# Substitutions in a minibinder against a colicin immunity protein

The surface of interest on the target, a colicin immunity protein from Pseudomonadota, is a group of strands and their neighboring loops, where hydrophobic and charged side chains lie close together.

Target sequence: MKFDLQRRYESADDFFALEGSIVMKLSAGAAIEICERAAEQGLVVSRVEGGIWHFPGFEARLDCIWDGADPPVDSTAANQNNLAAADFIRAESNVHDVFVVTAPHMTGW

Starting binder, 83 residues: QPLPYDPEDYVPMLEKVDARPGYIYTEYTLYPRREDGTPDTSKPPIYVVQVRRPGKPPETVLVTPGKKPSEEEIRLSIRLFLQ

Folding the sequences together gives this model.
């Protein structure tokens, strides 16, 4: 299955089904839900990068970058980390409307 | 060291993110900013590669006006930066 590189995705389920880590451009709502569900999917959020959507592309904003834990991490650490990522996106969503989430498996890249 | 371009005059469009143990690198295509804030894709871009280590600001490792760098040039620039 291929990503649509010109699309801002609005579904967390699409992220998990299509393995959207690193490449999928996401609405704030989807990105928040992804971070909140990521640990149960075996993932740790290592980076969030947000910005301004200019269809069909994404303006990156250097003031909207969050760095998280690198794997390996256990599920408790991953969940704490991932909830912090969700809080970051929630706080940024007033200004920024597109996000990319880097979420490797918690056991390793 | 000052950037070879004024960041307020350009829109950095995200091209690629790649994550490695200990760093993340990002490729941007910078287009001149129109008065309405949108990227002017009709003009020559600047290609930029940045490396970010966790908890630190991004550091630019490659800037190539007008010509897209090869993957080998990018990999070499990252390798030299990490030494």
């Amino acid at each position: 299955m291929k990503f649509d590189l010109q699309r801002r995705y609005e579904s967390a389920d699409d992220f998990f089904a299509l393995e959207g880590s690193i490449v999928m451009k996401l609405s704030a709502g989807a990105a928040i839900e992804i971070c909140e569900r990521a640990a149960e999917q075996g993932l740790v959020v290592s980076r969030v990068e947000g910005g301004i959507w200019h269809f069909p592309g994404f303006e990156a904003r250097l003031d909207c970058i969050w760095d998280g834990a690198d794997p390996p991490v256990d599920s408790t650490a991953a969940n704490q980390n991932n909830l912090a990522a969700a809080d970051f996106i929630r706080a940024e969503s007033n200004v920024h409307d597109v996000f990319v989430v880097t979420a490797p498996h918690m056991t390793g890249w | 060291q000052p950037l070879p371009y004024d960041p307020e005059d350009y829109v950095p469009m995200l091209e690629k993110v790649d994550a490695r143990p200990g760093y993340i690198y990002t490729e941007y295509t910078l287009y001149p900013r129109r008065e309405d804030g949108t990227p002017d894709t009709s003009k020559p871009p600047i290609y930029v590669v940045q490396v970010r280590r966790p908890g630190k600001p991004p550091e630019t490792v490659l800037v190539t006006p007008g010509k897209k760098p090869s993957e080998e040039e990018i990999r070499l620039s990252i390798r030299l930066f990490l030494q």

All structures and effects on binding described here come from a structure prediction model, and none is a laboratory measurement. Each mutant is built on the best design so far, called the reference, and compared with it. The first reference is the starting binder, which the model cannot place reliably on the target.

## Mutant 1

The binder changes from M to F at position 13, in its first strand, and from R to Q at position 52, in its third. Neither original residue has a dependable target partner.

The mutant scores below the reference and is dropped. Its placement is also uncertain, so contacts offer no explanation.

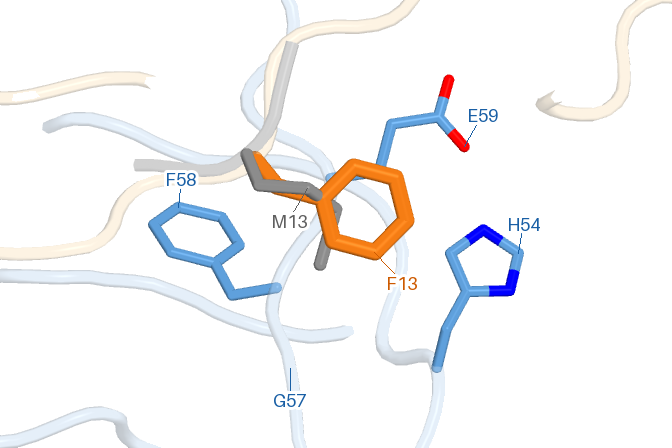
M to F at binder position 13 near target H54, G57, F58 and E59, with the old side chain gray, the new one orange and target residues blue. Throughout, dashed lines are the polar contacts of just the one model drawn; the text follows the consensus of the predictions, so the two can differ.

## Mutant 2

Two neighbors in the first strand change, V to L at position 11 and P to N at position 12. Their starting contacts are unknown.

These substitutions are expected to reduce affinity. Replacing the proline gives the backbone an NH group, but the complex remains unresolved.

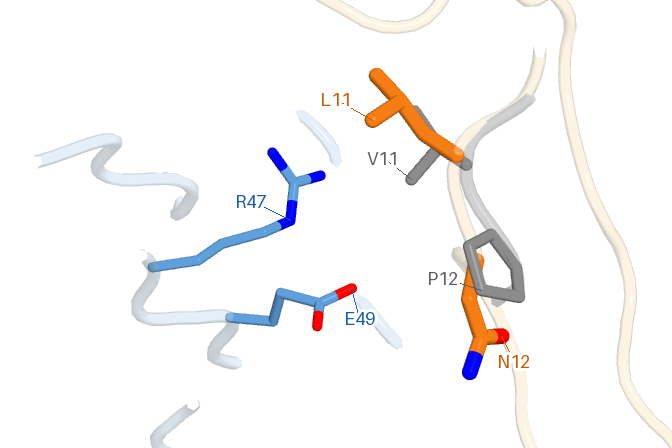
P to N at position 12 and V to L at position 11 near target R47 and E49, with the old binder laid onto the new pose.

## Mutant 3

The substitutions are V to A at position 11 and, in the second strand, Y to H at position 28. Neither old residue can be assigned a contact.

The pair scores below the reference. Both side chains become smaller, and again no trustworthy binding mode emerges.

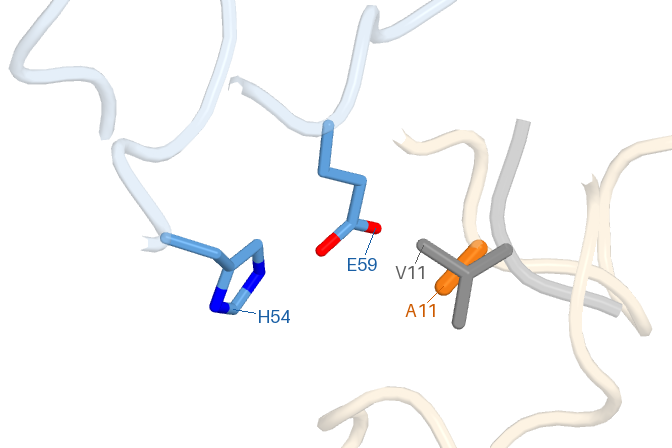
V to A at position 11, with target H54 and E59.

## Mutant 4

This mutant has V to F at position 17, in the first strand, and I to E at position 24, in the second. The partners of both old hydrophobic residues are undefined.

It scores about level with the reference and is not kept. The added ring and charge leave the placement in doubt.

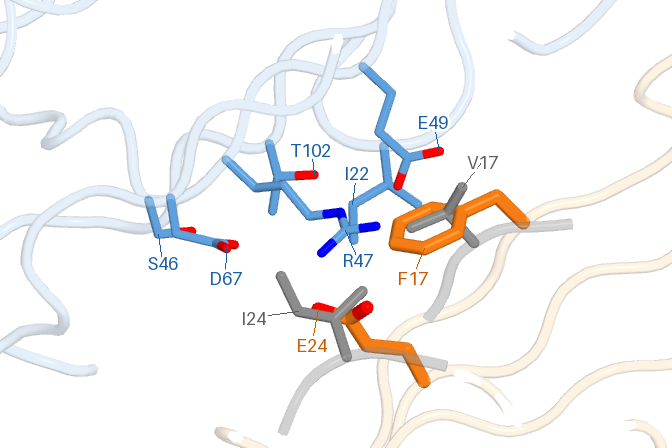
V to F at position 17 and I to E at position 24, with target residues including I22, R47, E49 and T102.

## Mutant 5

The binder takes L to W at position 14, in the first strand, and P to H at position 39, in a loop. Neither old residue has an established contact.

Affinity is expected to fall, and the starting binder remains the reference. With no reliable complex, the cause is unclear.

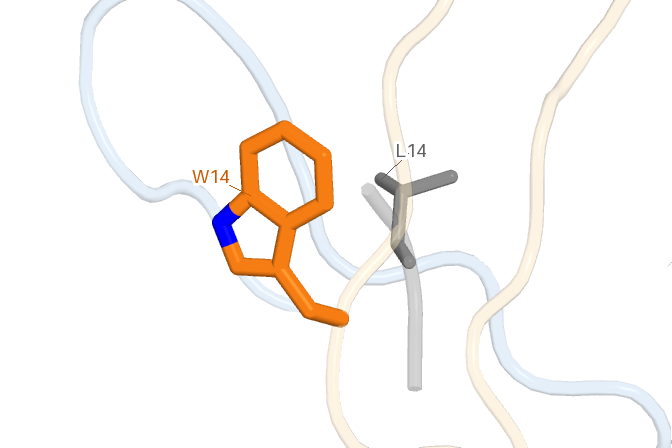
L to W at position 14, with the old binder laid onto the new pose and no target residue close enough to draw.

## Mutant 6

The substitutions are P to Y at position 12 and P to E at position 65, in the fourth strand. Neither proline has a known target partner.

The mutant scores above the reference and replaces it, and the model now gives a credible complex. Binder Y12 makes a backbone hydrogen bond with the backbone of target A60 and rests against target L62, while E65 has no consistent contact.

Proline lacks a backbone NH, so its removal may help the strand pair with the target. N12 in mutant 2 also has that NH and gives no clear complex, which hints that the tyrosine ring matters too. Neither mutant isolates position 12.

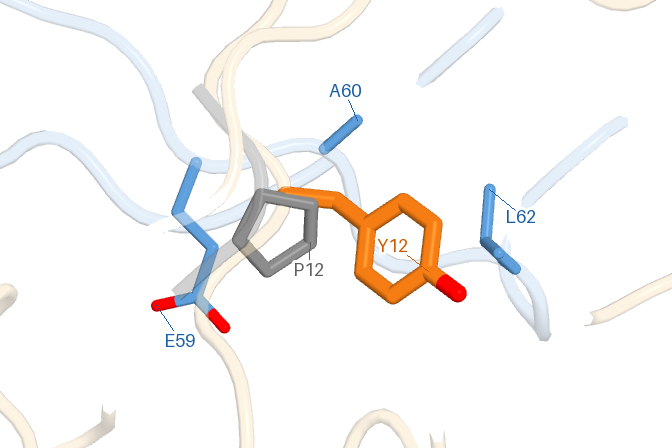
P to Y at position 12, with target E59, A60 and L62.

## Mutant 7

Here the changes are P to L at position 4, in a loop, and F to L at position 81, in the helix. Both old residues stay off the target.

Expected affinity is essentially unchanged, and the reference stands. Neither leucine engages the target, although binder R52 gains a contact with target I65.

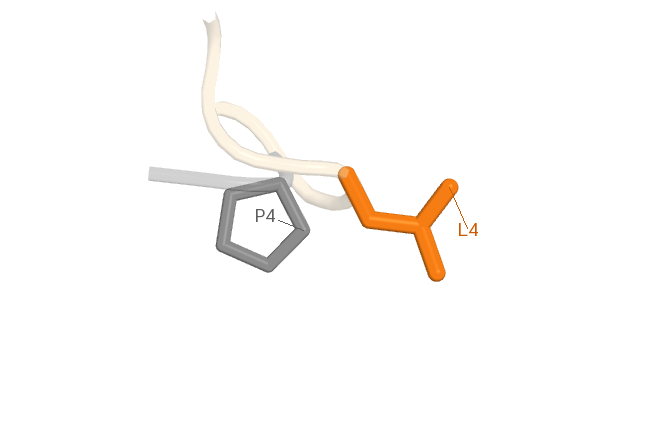
P to L at position 4, with no target residue close enough to draw.

## Mutant 8

The first strand takes Y to K at position 12 and D to Q at position 18. In the reference, Y12 pairs with target A60 and leans on L62, and D18 grazes target I22.

This mutant scores far below the reference and loses its defined placement. Lysine can offer the same backbone hydrogen bond, so the loss plausibly reflects a flexible, charged chain replacing a ring beside hydrophobic L62. Q18 may also contribute.

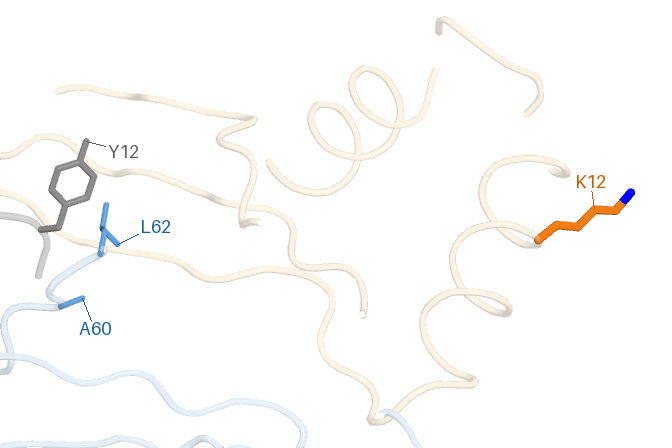
Y to K at position 12 near target A60 and L62, with the mutant laid onto the earlier design's pose.

## Mutant 9

The substitutions are T to H at position 26, in the second strand, and R to Q at position 33, in a loop. T26 brushes target E49. R33 forms a salt bridge with target E59, though it also lies near the positive target R61.

The pair is expected to reduce affinity and is set aside. H26 lies against E49 and hydrogen bonds to it, but Q33 no longer engages the target, and binder L3 leaves target L62. The lost salt bridge may outweigh the new hydrogen bond.

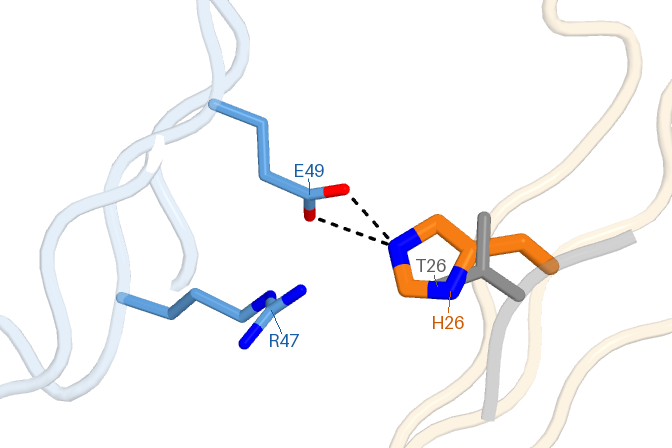
T to H at position 26, with target R47 and E49.

## Mutant 10

Two loop prolines change, P to I at position 21 and P to L at position 39. P21 lightly touches target W109, and P39 sits against target H54.

The mutant scores below the reference. The new residues keep the same partners, so contacts do not account for the drop. The prolines may help by stiffening their loops.

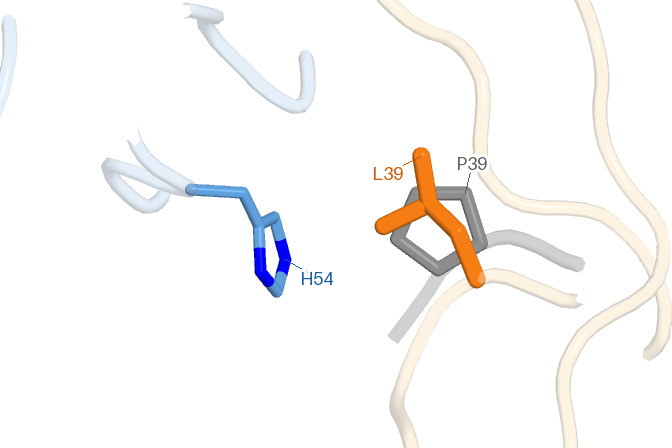
P to L at position 39, with target H54.

## Mutant 11

The helix takes I to V at position 78 and F to L at position 81. Neither old residue has a lasting contact with the target.

These substitutions are expected to enhance affinity greatly, and the mutant becomes the reference. The new residues also stay off the target, but the first strand shifts its contacts. Binder L14 reaches target E49, K16 meets I22, and V17 moves from I22 to T102. Binder Y28 leaves target A60.

Smaller helix side chains may let the binder's fold settle differently. L81 brings no gain in mutant 7, which points to V78 or the combination, but V78 is never tested alone.

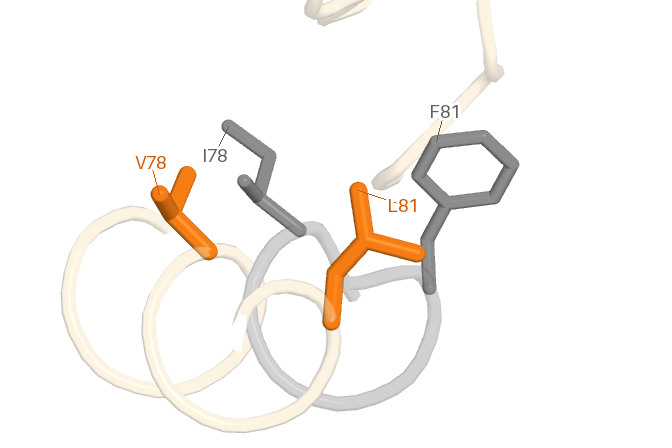
I to V at position 78 and F to L at position 81, with no target residue close enough to draw.

## Mutant 12

The substitutions, both in loops, are P to L at position 4 and R to N at position 34. Neither original residue engages the target.

The mutant scores above the reference and is carried forward. L4 and N34 make no regular contact either. Elsewhere, binder E8 gains a salt bridge with target R61 and L14 reaches target V23, while the contacts of binder L3 with L62 and K16 with I22 lapse. The benefit seems indirect and cannot be assigned to one substitution.

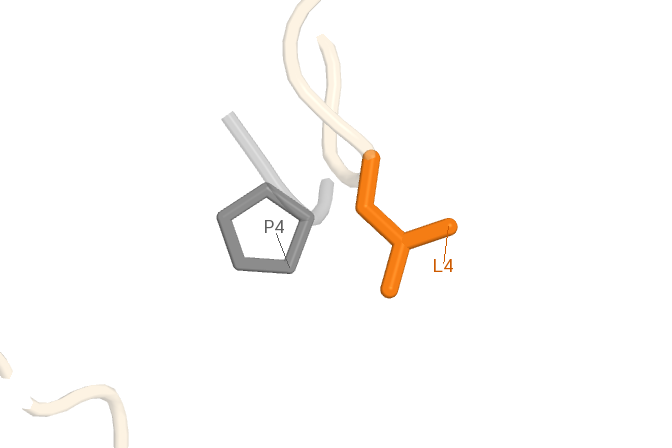
P to L at position 4, with no target residue near enough to show.

## Mutant 13

The first strand takes L to V at position 14 and V to A at position 17. L14 nestles among target V23, E49, F58 and V100 and makes a backbone hydrogen bond with F58. V17 rests on target T102.

A large reduction in affinity is expected, so neither is kept. V14 retains its backbone bond and touches F58 and A60, but falls short of V23, E49 and V100. A17 only skims I22. Binder Y12 also loses L62, and A19 moves from target P104 to W109. The shorter side chains probably underfill this surface, and strand pairing does not appear to compensate.

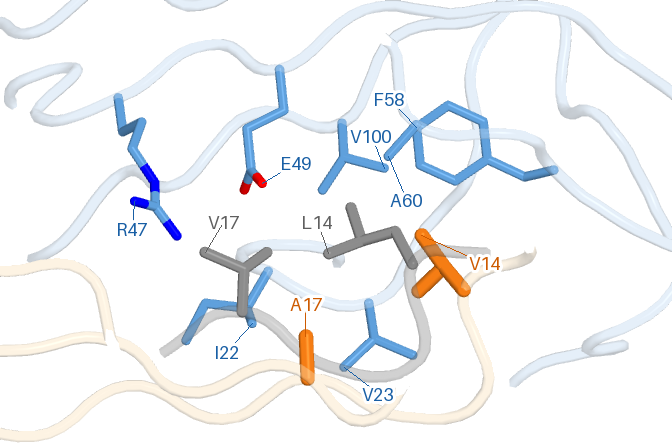
L to V at position 14 and V to A at position 17, with target residues including V23, E49, F58 and V100.

## Mutant 14

Also in the first strand, the changes are E to K at position 15 and A to S at position 19. E15 has a marginal contact with target V23, and A19 lies against target P104.

The result scores far below the reference. K15 stays clear of the target, and S19 meets I22 instead of P104. Binder L14 loses V23 and E49, and V17 loses T102. The charge reversal, the added hydroxyl or both seem to unseat the strand.

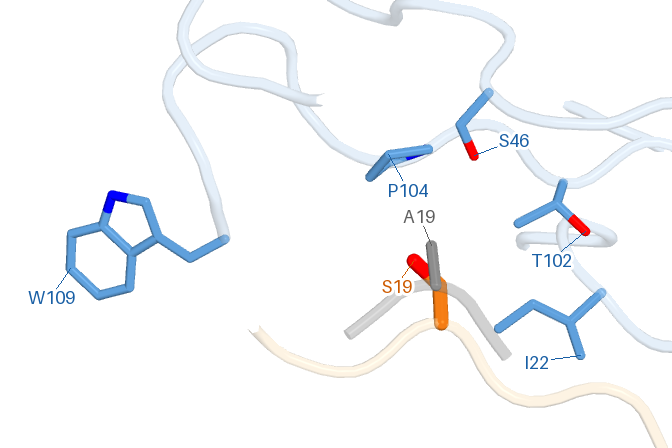
A to S at position 19, with target residues including I22, P104 and W109.

## Mutant 15

The substitutions are V to T at position 17 and, in a loop, T to S at position 38. V17 contacts target T102, and T38 just reaches target H54.

The pair is expected to enhance affinity and becomes the reference. T17 keeps T102 and adds a hydrogen bond to target E49, while S38 still only grazes H54. Binder Y28 trades target L62 for a hydrogen bond to R47, which binder I24 no longer touches. Binder R52 hydrogen bonds to the backbone of target S46, and P54 meets target D70.

Threonine keeps valine's branched shape while offering a hydroxyl to a nearby carboxylate. That is a likely source of the gain, though S38 arrives with it.

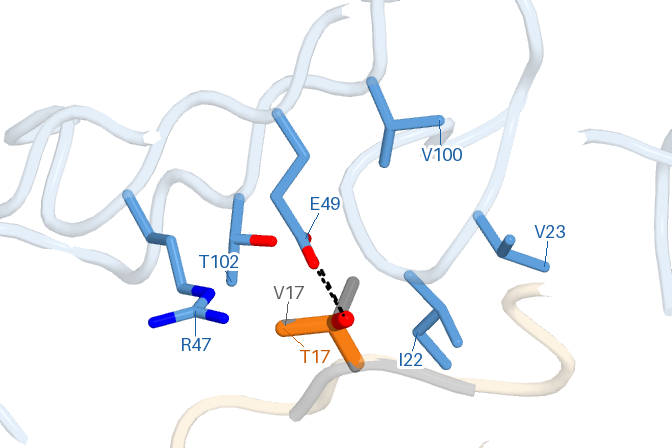
V to T at position 17, with target residues including R47, E49 and T102.

## Mutant 16

The binder takes E to L at position 8, in a loop, and K to Q at position 16, in the first strand. E8 forms a salt bridge with target R61, and in this reference K16 again lies along target I22.

The mutant scores far below the reference and is discarded. Neither new residue holds a contact. Binder Y12 also loses L62, L14 loses V23, and A19 slips from P104 to W109. Leucine cannot pair with arginine's charge, and glutamine has a shorter nonpolar stretch than lysine, so either could loosen the strand.

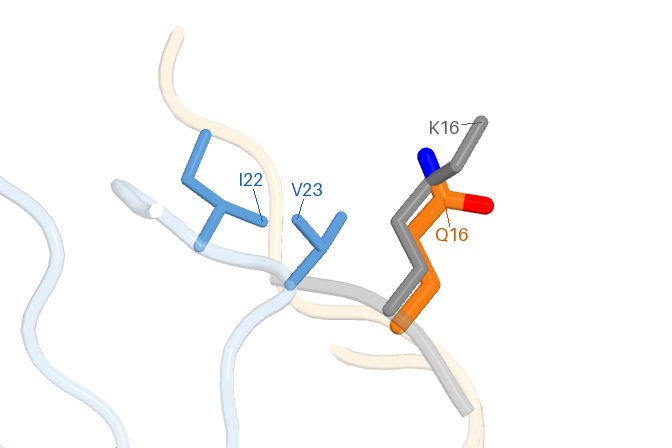
K to Q at position 16, with target I22 and V23.

## The final design and what the target favors

Mutant 15 is the best design overall. It scores far above the starting binder, and its interface is predicted with confidence. It carries Y12 and E65 from mutant 6, V78 and L81 from mutant 11, L4 and N34 from mutant 12, and its own T17 and S38.

Final binder sequence: QPLLYDPEDYVYMLEKTDARPGYIYTEYTLYPRNEDGSPDTSKPPIYVVQVRRPGKPPETVLVTEGKKPSEEEIRLSVRLLLQ

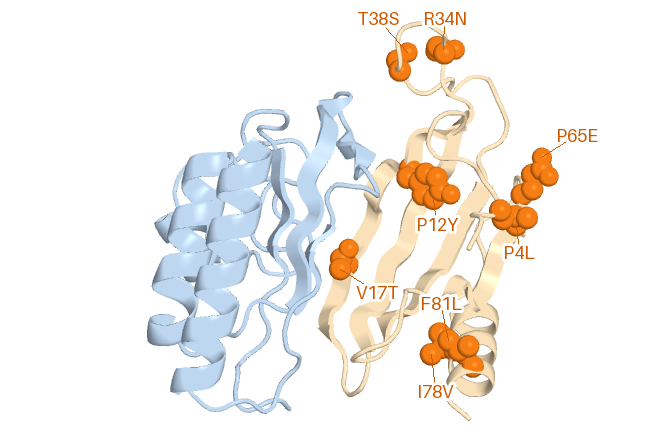
The whole final complex, with the target pale blue, the binder pale orange and side chains that differ from the start as orange spheres.

The predictions favor a binder strand that pairs with the target's backbone, through binder position 12 at A60 and position 14 at F58. Along it they favor an aromatic ring at 12 beside target L62, a leucine at 14 that reaches V23 and V100, a threonine at 17 for E49 and T102, and an alanine at 19 against P104. Binder M13 covers target H54 and G57 to E59, while K16 lies on I22.

Around that strand, the modelled interface matches charges: binder E8 with target R61, binder R33 with target E59, and binder R52 with target D67 and D70. Binder Y28 hydrogen bonds to target R47, and the prolines at 21 and 39 sit against target W109 and H54.

The predictions disfavor proline or lysine at 12, smaller side chains at 14 and 17, lysine at 15 with serine at 19, removal of the charges at 8, 16 and 33, and replacement of the prolines at 21 and 39. Every mutant carries two substitutions, so these single-position preferences are inferences. Residues away from the target also deserve attention, since smaller side chains in the helix bring a large predicted gain without engaging it.